The site on this YwbE family protein posed a problem of mixed chemistry. Lysines and arginines lay among polar loop residues, histidines and a few hydrophobic side chains, and a binder had to cover them without burying unpaired charges or hydrogen-bonding groups. The binder was a 125-residue nanobody.

Target sequence: MSLEARAGTEPKRSGTEAEAIGSRRSMDGKNRKDIKPGMKVEIILKRDQKTGKLTEGVVKEILTNSSFHPHGIKVRLADGQVGRVARIVG

Starting nanobody: QVQLQESGGGLVQAGGSLRLSCAASGRTSNIEYMGWFRQAPGKEREFVAAIGVPNGLTKYVDSVKGRFTISRDNSKNTVYLEMNSLKPEDTAVYYCGADVEILDPSGEGYDTMYWGQGTQVTVSS

The two are predicted to dock like this:
């Protein structure tokens, strides 16, 4: 696959230990394709970034256009709170 | 728009070091993070390292932890990737990326990524 097919959108996977990284990748909320409206997630709100406190909720809207975000895909929860996904619960 | 200019790539022997730089210009006030990705011939582009612009939080892919360090010049929108203990498998084109938040009139932001043109890093045995 040439660079232009995925340029500006996503790294599909790491170049090392893909199986182990792929498992953590699918649950860590960094890949846009792994998150859908209706899923239960834990997010870190902007005010909680220093503490890492997690807020649980249901995804209403995905706010990251890129396929990958190293700090977590930005979402809006059904209750209106906004933050970056730290973990997909279900 | 955001423009990204990489520099610092080159040829180095295994065990050596390089320092990559990436300067952001244009509409830089909404950058959420800047980071580095790499793509070796015949492979997919992979994440390497990132630093949050507002908060300074760093992230690294496991294969570079302890060897690579990302940093940011607070007075400029410039990030650096110090690469130490380089290995032949680090050979790739390294791309700088900037994640930009675009706000709509209601104040809701979406993330959009901008890319540089890349700089070649070649690590010889």
């Amino acid at each position: 696959m040439s660079l232009e097919a995925r340029a500006g959108t996503e790294p599909k996977r790491s170049g090392t230990e893909a199986e182990a990284i792929g498992s953590r990748r699918s649950m860590d909320g960094k890949n846009r394709k792994d998150i859908k409206p209706g899923m239960k997630v834990e997010i870190i709100l902007k005010r909680d970034q220093k503490t890492g406190k997690l807020t649980e909720g249901v995804v209403k809207e995905i706010l990251t256009n890129s396929s990958f975000h190293p700090h977590g895909i930005k979402v809006r929860l059904a209750d209106g709170q906004v933050g970056r996904v730290a973990r997909i619960v279900g | 728009q955001v423009q990204l200019q990489e520099s610092g790539g080159g040829l180095v022997q295994a065990g050596g070091s390089l320092r990559l730089s990436c300067a952001a210009s244009g509409r830089t006030s909404n950058i959420e993070y800047m980071g580095w990705f790499r793509q070796a011939p015949g492979k997919e582009r992979e994440f390497v390292a990132a630093i949050g612009v507002p908060n300074g939080l760093t992230k690294y892919v496991d294969s570079v932890k302890g060897r690579f360090t990302i940093s940011r010049d607070n007075s400029k929108n410039t990030v650096y990737l110090e690469m130490n203990s380089l290995k032949p498998e680090d050979t790739a084109v390294y791309y700088c990326g900037a994640d930009v938040e675009i706000l709509d009139p209601s104040g809701e932001g979406y993330d959009t990524m901008y890319w540089g043109q890349g700089t070649q890093v070649t690590v010889s045995s």

All structures and binding effects here were computed estimates and would need confirming by experiment. Numbering runs sequentially along each chain, not by an antibody scheme. Each step edited the working design, the best nanobody so far.

## Step 1: positions 32 and 57

Glutamate 32 to proline in CDR1 came with leucine 57 to isoleucine in CDR2. Neither old residue had known contacts, since the starting nanobody could not be placed reliably on the target. The variant was predicted to bind more weakly and was dropped. It too lacked a reliable placement, so no contacts explained the difference.

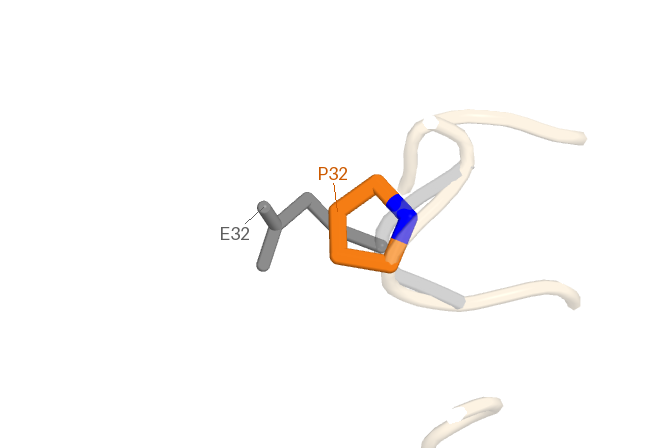
Glutamate 32 to proline, with the old binder overlaid on the new pose, the old side chain gray and the new orange; target residues, blue in these close-ups, are too distant to appear. These views use one predicted model apiece and draw its polar contacts as dashes; only those that persist from model to model count as bonds in the text.

## Step 2: positions 57 and 99

Leucine 57 to tyrosine was paired with aspartate 99 to tyrosine in CDR3, again with no established contacts. The starting design was expected to remain the better binder and was kept. The added aromatic rings produced no settled complex to interpret.

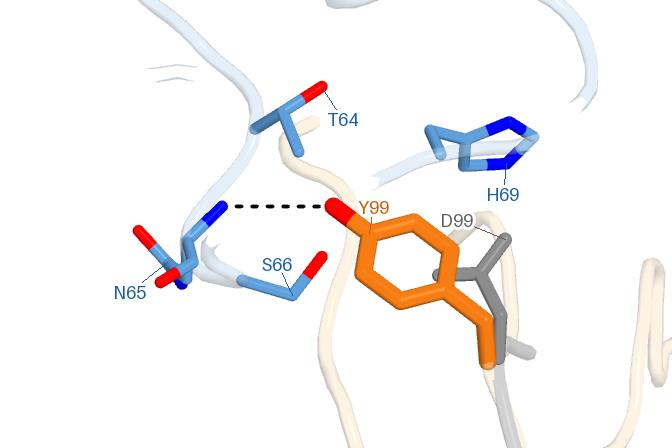
Aspartate 99 to tyrosine near the target's Thr64, Asn65, Ser66 and His69, with the old binder overlaid on the new pose.

## Step 3: positions 32, 52 and 111

The edits were glutamate 32 to aspartate, glycine 52 to threonine in CDR2, and aspartate 111 to glutamate in CDR3, all at positions without known partners. Predicted binding improved greatly, and this became the working design.

A defined interface appeared. Asp32 hydrogen-bonded to the target's His69 and formed a salt bridge with Arg84, while Thr52 rested against the target's His71. Glu111 paired its backbone with the target's Leu63 and Asn65, hydrogen-bonded to Thr64, lay along Thr64 and Lys74, and also bridged to Arg84. With net charge unchanged, side-chain reach and fit probably mattered, though no single edit could be credited.

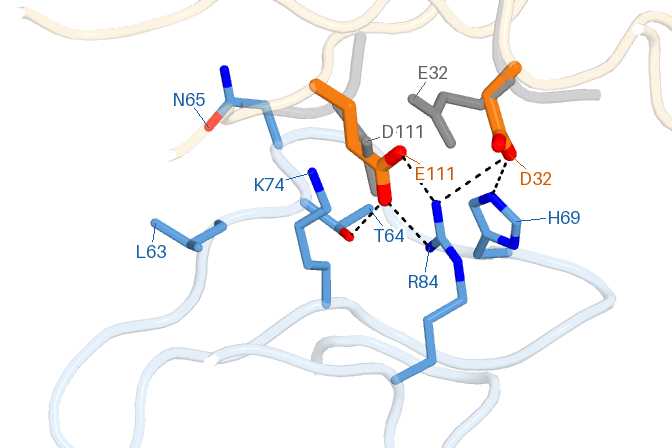
Aspartate 111 to glutamate and glutamate 32 to aspartate beside the target's Thr64, His69, Lys74 and Arg84.

## Step 4: positions 32, 52 and 111

Aspartate 32 to glutamate, threonine 52 to serine and glutamate 111 to aspartate altered the residues touching the target's Arg84, His69, His71 and the stretch around Thr64. The variant was a far weaker binder in the model and was discarded. The defined pose vanished. Each edit added or removed just one carbon, suggesting that chemical similarity could not replace fit at one or more of these positions.

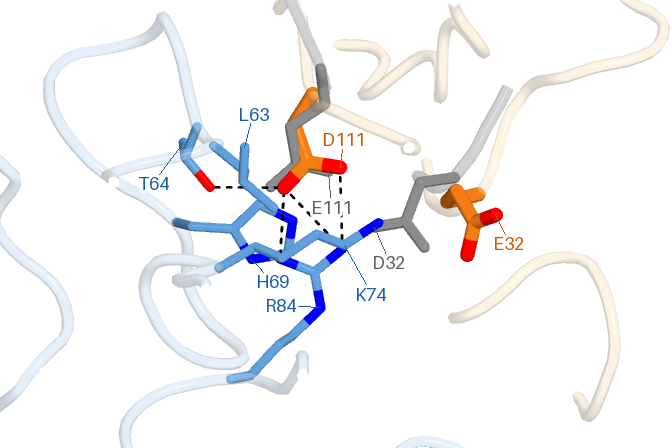
Glutamate 111 to aspartate and aspartate 32 to glutamate near the target's Thr64, His69, Lys74 and Arg84.

## Step 5: positions 109 and 111

Glycine 109 to serine accompanied glutamate 111 to tyrosine, both in CDR3. Gly109's backbone had hydrogen-bonded to the target's Lys74, and Glu111 had engaged Thr64 and Arg84. The working design was predicted to stay far ahead. No dependable pose remained. Tyrosine could not supply the salt bridge, and serine may have restricted a backbone shape that glycine allowed.

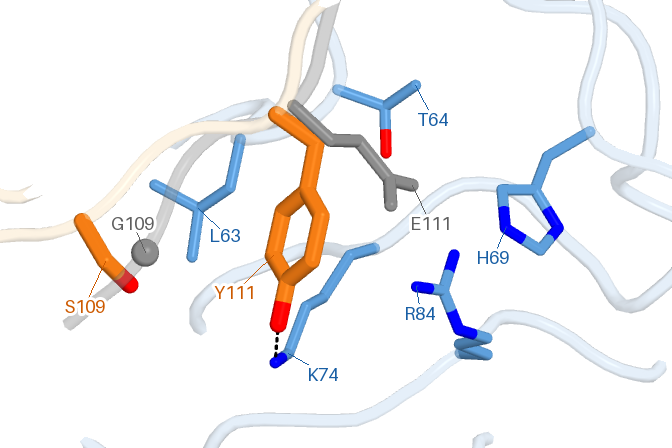
Glutamate 111 to tyrosine and glycine 109 to serine near the target's Thr64, Lys74 and Arg84.

## Step 6: positions 109 and 111

Glycine 109 to aspartate was combined with glutamate 111 to tyrosine, changing the same partners of the target's Lys74 and Arg84. Computed binding weakened sharply, and the edits were dropped. Placement was again uncertain, so a carboxylate two positions away apparently could not compensate for removing Gly109 and Glu111.

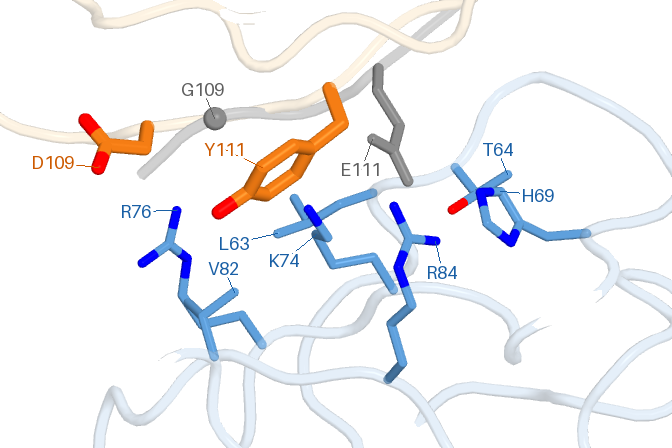
Glutamate 111 to tyrosine and glycine 109 to aspartate near the target's Thr64, Lys74, Arg76 and Arg84.

## Step 7: positions 106 and 112

Serine 106 to threonine and threonine 112 to aspartate changed CDR3 residues that only grazed the target's Arg76 and Asn65, respectively. The variant was predicted to bind more strongly and became the working design.

Asp112 settled against the target's Asn65 and hydrogen-bonded to it. Thr106 made no lasting contact, and the binder's Asp104 lost its salt bridge to Arg76. A carboxylate is a good acceptor for an asparagine amide, which made position 112 the likelier, though unproven, source of the gain.

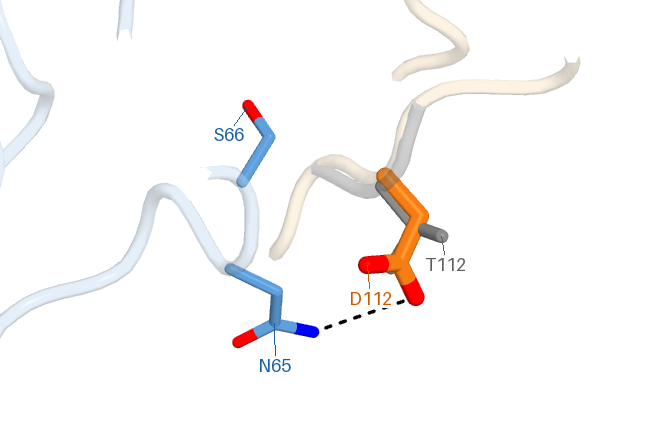
Threonine 112 to aspartate beside the target's Asn65 and Ser66.

## Step 8: positions 32 and 110

Aspartate 32 to glutamate came with tyrosine 110 to methionine in CDR3. Asp32 had engaged the target's His69 and Arg84, while Tyr110 lay against Glu61 and Leu63 and hydrogen-bonded to Glu61. The working design was expected to remain much the better binder.

Glu32 found no steady partner, Met110 kept only the target's Leu63, and the binder's Glu101 lost its salt bridge to Arg84. The lost polar contacts probably accounted for the decline.

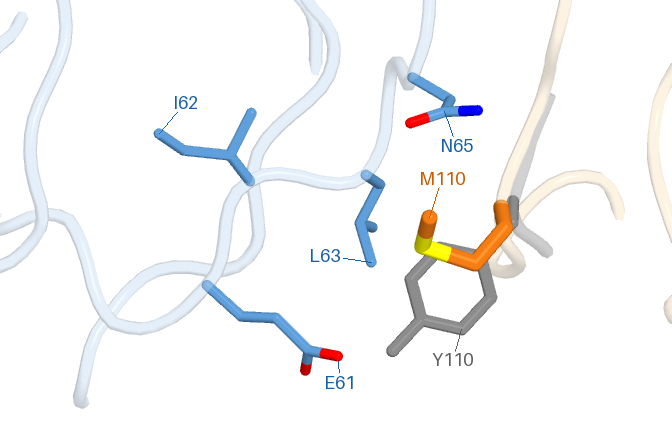
Tyrosine 110 to methionine beside the target's Glu61, Ile62, Leu63 and Asn65.

## Step 9: positions 104 and 112

Aspartate 104 to serine and aspartate 112 to leucine removed CDR3 acids, the first brushing the target's Arg76 and the second bonded to Asn65. Modelled binding fell steeply, and the variant was discarded. It had no reliable pose. Leucine's side chain cannot hydrogen-bond, and losing negative charge may also have hurt against this basic surface.

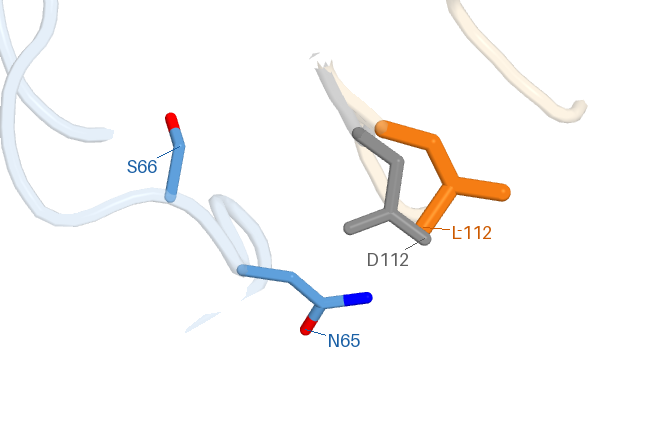
Aspartate 112 to leucine near the target's Asn65 and Ser66, with the variant overlaid on the earlier pose.

## Step 10: positions 110 and 112

Tyrosine 110 to histidine and aspartate 112 to asparagine replaced the hydrogen-bond partners of the target's Glu61 and Asn65. The variant was predicted to bind about as well as the working design, which was retained.

The pose shifted, but His110 still bonded to the target's Glu61 and touched Leu63 and Asn65, while Asn112 bonded to Asn65. Hydrogen bonding seemed to matter more here than ring size or charge.

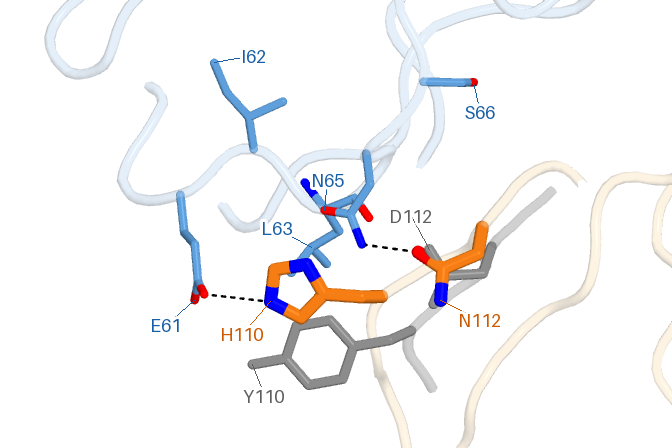
Tyrosine 110 to histidine and aspartate 112 to asparagine beside the target's Glu61, Leu63 and Asn65.

## Step 11: positions 32, 99 and 110

Aspartate 32 to glutamate and tyrosine 110 to methionine returned, joined by aspartate 99 to tyrosine. Asp32 had engaged the target's His69 and Arg84, Tyr110 had held Glu61 and Leu63, and Asp99 had skimmed Ser66 and His69. The working design kept a large predicted advantage.

In a shifted pose, Tyr99 lay against the target's Phe68, His69 and Pro70 and hydrogen-bonded to the Phe68 backbone. Glu32 paired with the target's Lys46, and Met110 touched only Leu63. The binder's Tyr33 moved from Pro70 to His71 and Arg84, and its Glu101 lost Arg84. The new contacts apparently could not offset the edits shared with step 8.

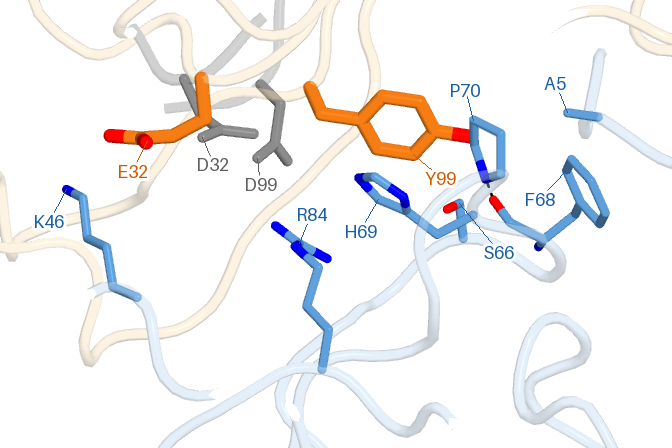
Aspartate 99 to tyrosine and aspartate 32 to glutamate near the target's Lys46, Phe68, His69, Pro70 and Arg84.

## Step 12: positions 57 and 101

Leucine 57 to phenylalanine was paired with glutamate 101 to glutamine in CDR3. Leu57 had just reached the target's His71, and Glu101 had formed salt bridges with Lys74 and Arg84. Binding was predicted to weaken greatly, and neither edit was kept.

Phe57 made fuller contact with the target's His71, but Gln101 only brushed Lys74 and Arg84. Since glutamine has nearly glutamate's shape, the missing charge was the likely cause.

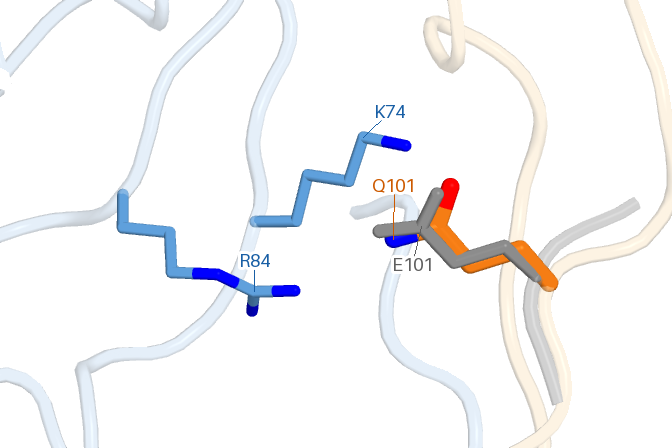
Glutamate 101 to glutamine beside the target's Lys74 and Arg84, with the old binder overlaid on the new pose.

## Step 13: positions 33 and 99

Tyrosine 33 to threonine in CDR1 accompanied aspartate 99 to tyrosine. Tyr33 had rested on the target's His69 and Pro70, while Asp99 had skimmed Ser66 and His69. The variant was a stronger binder in the model and became the working design.

Tyr99 covered the target's Phe68, His69 and Pro70 and bonded to the Phe68 backbone, while Thr33 still touched His69. The binder's Asn55 and Leu57 reached the target's Gln49, and Leu57 gained a backbone hydrogen bond to His71. Against this, Asp32 lost its bond to His69, Glu101 lost Arg84, and Asp112 sat less snugly against Asn65. Tyr99 had also appeared in weaker variants in steps 2 and 11, so context mattered; the smaller Thr33 may have made room for it.

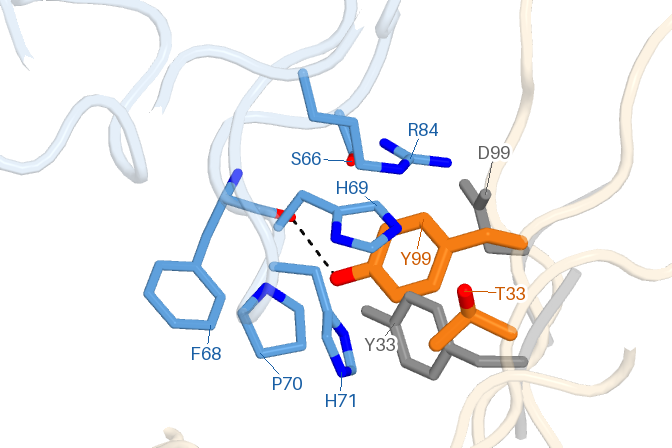
Aspartate 99 to tyrosine and tyrosine 33 to threonine beside the target's Phe68, His69, Pro70 and His71.

## Step 14: positions 57 and 112

Leucine 57 to threonine came with aspartate 112 to histidine. Leu57 had contacted the target's Gln49 and His71, and Asp112 had bonded to Asn65. The working design was expected to remain the better binder.

The pose moved. Thr57 kept its backbone bond to the target's His71 and leaned against that residue but lost Gln49, and His112 scarcely reached Asn65. These losses probably outweighed the restored salt bridge from the binder's Asp104 to Arg76.

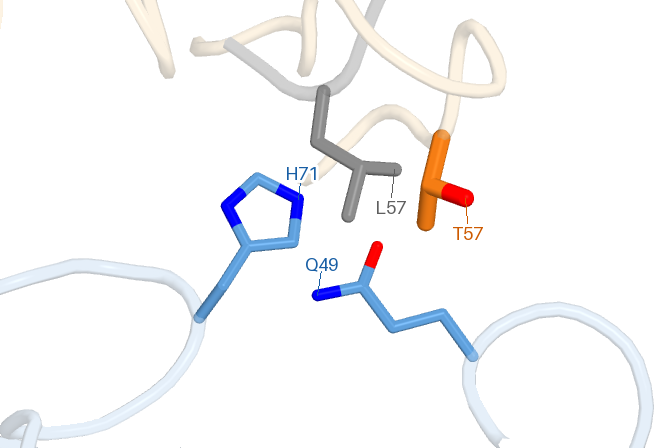
Leucine 57 to threonine beside the target's Gln49 and His71.

## Step 15: positions 99, 109 and 111

Tyrosine 99 to leucine, glycine 109 to proline and glutamate 111 to aspartate altered the partners of the target's Phe68 loop, Lys74, and Thr64 and Arg84, respectively. Predicted binding dropped sharply, and the variant was set aside. It could not be placed reliably. Leucine lacked the ring and hydroxyl, proline constrained the backbone, and aspartate had less reach; any of these might have been responsible.

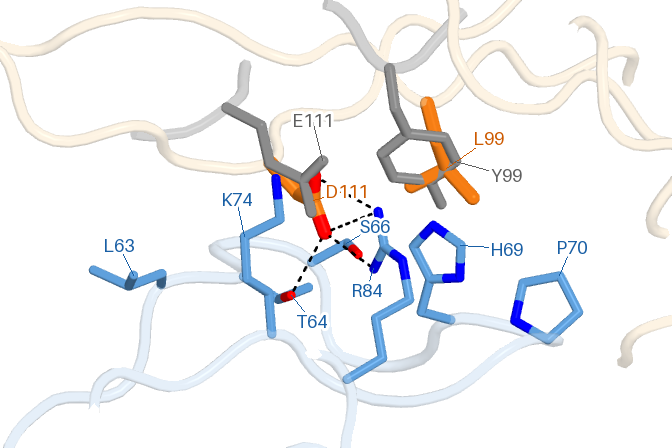
Glutamate 111 to aspartate and tyrosine 99 to leucine near the target's Thr64, His69, Pro70 and Arg84.

## Step 16: positions 108 and 111

Glutamate 108 to asparagine joined glutamate 111 to glycine in CDR3. Glu108 had touched the target's Val82 and bonded through its backbone to Arg76, while Glu111 had engaged Leu63 through Asn65, Lys74 and Arg84. The variant was predicted to bind far more weakly and was dropped.

In a shifted pose, Gly111 kept only the backbone pairing, and Asn108 grazed the target's Leu63 and Arg76. The binder's Gly109 and Asp112 lost their hydrogen bonds, although Thr33 gained one to His69 and Glu101 regained Arg84. Backbone pairing alone seemed insufficient to hold CDR3 in position.

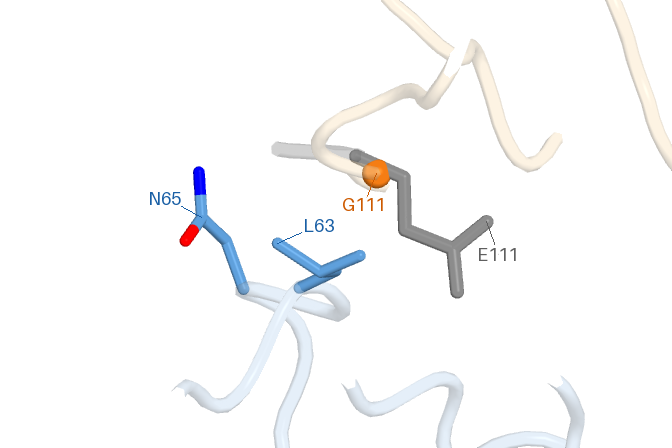
Glutamate 111 to glycine beside the target's Leu63 and Asn65, with the old binder overlaid on the new pose.

## Step 17: positions 57, 110 and 111

The edits were leucine 57 to glutamine, tyrosine 110 to valine and glutamate 111 to tyrosine. The old residues had contacted the target's Gln49 and His71, Glu61 and Leu63, and Thr64 and Arg84, respectively. The working design stayed far ahead in predicted binding. No settled complex emerged, as with every Tyr111 variant, and valine's inability to bond to Glu61 may have added to the loss.

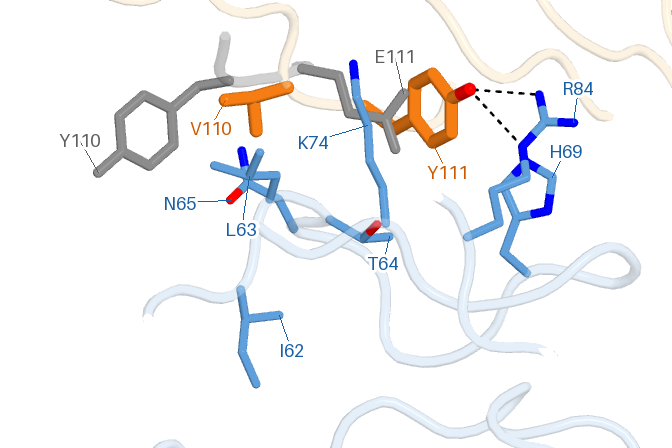
Glutamate 111 to tyrosine and tyrosine 110 to valine near the target's Leu63, Thr64, Lys74 and Arg84.

## What the predictions favored

The best design came from step 13 and carried the edits of steps 3, 7 and 13. It had a confidently modelled interface and was predicted to bind far better than the start.

Final nanobody: QVQLQESGGGLVQAGGSLRLSCAASGRTSNIDTMGWFRQAPGKEREFVAAITVPNGLTKYVDSVKGRFTISRDNSKNTVYLEMNSLKPEDTAVYYCGAYVEILDPTGEGYEDMYWGQGTQVTVSS

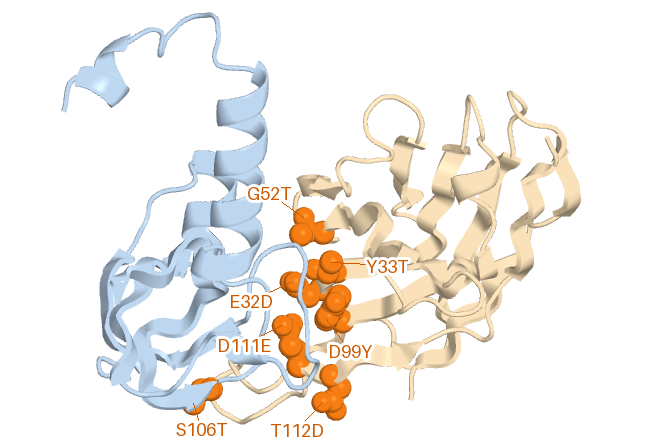
The final complex, with the target pale blue, the binder pale orange and side chains that differ from the start as orange spheres.

The predictions favored well-placed acids against the target's basic patch: Glu111 and Asp32 at Arg84, and Glu101 at Lys46 and Lys74. The binder's Glu108, Gly109 and Glu111 also held the target through backbone hydrogen bonds. Position 110 suited a ring able to hydrogen-bond to the target's Glu61, and position 112 a short polar partner for Asn65, either aspartate or asparagine.

The target's loop from Phe68 to His71 favored close packing, supplied by the binder's Tyr99 alongside small Thr33, by framework Phe37 and Phe47, and by Ala50, Thr52 and Lys59. The binder's Asn55 and Leu57 extended the interface to Gln49.

Changes to avoid, all judged from combined edits, were replacing Glu111 or Gly109, lengthening Asp32, neutralizing Glu101, and giving up the hydrogen bonds at positions 110 and 112.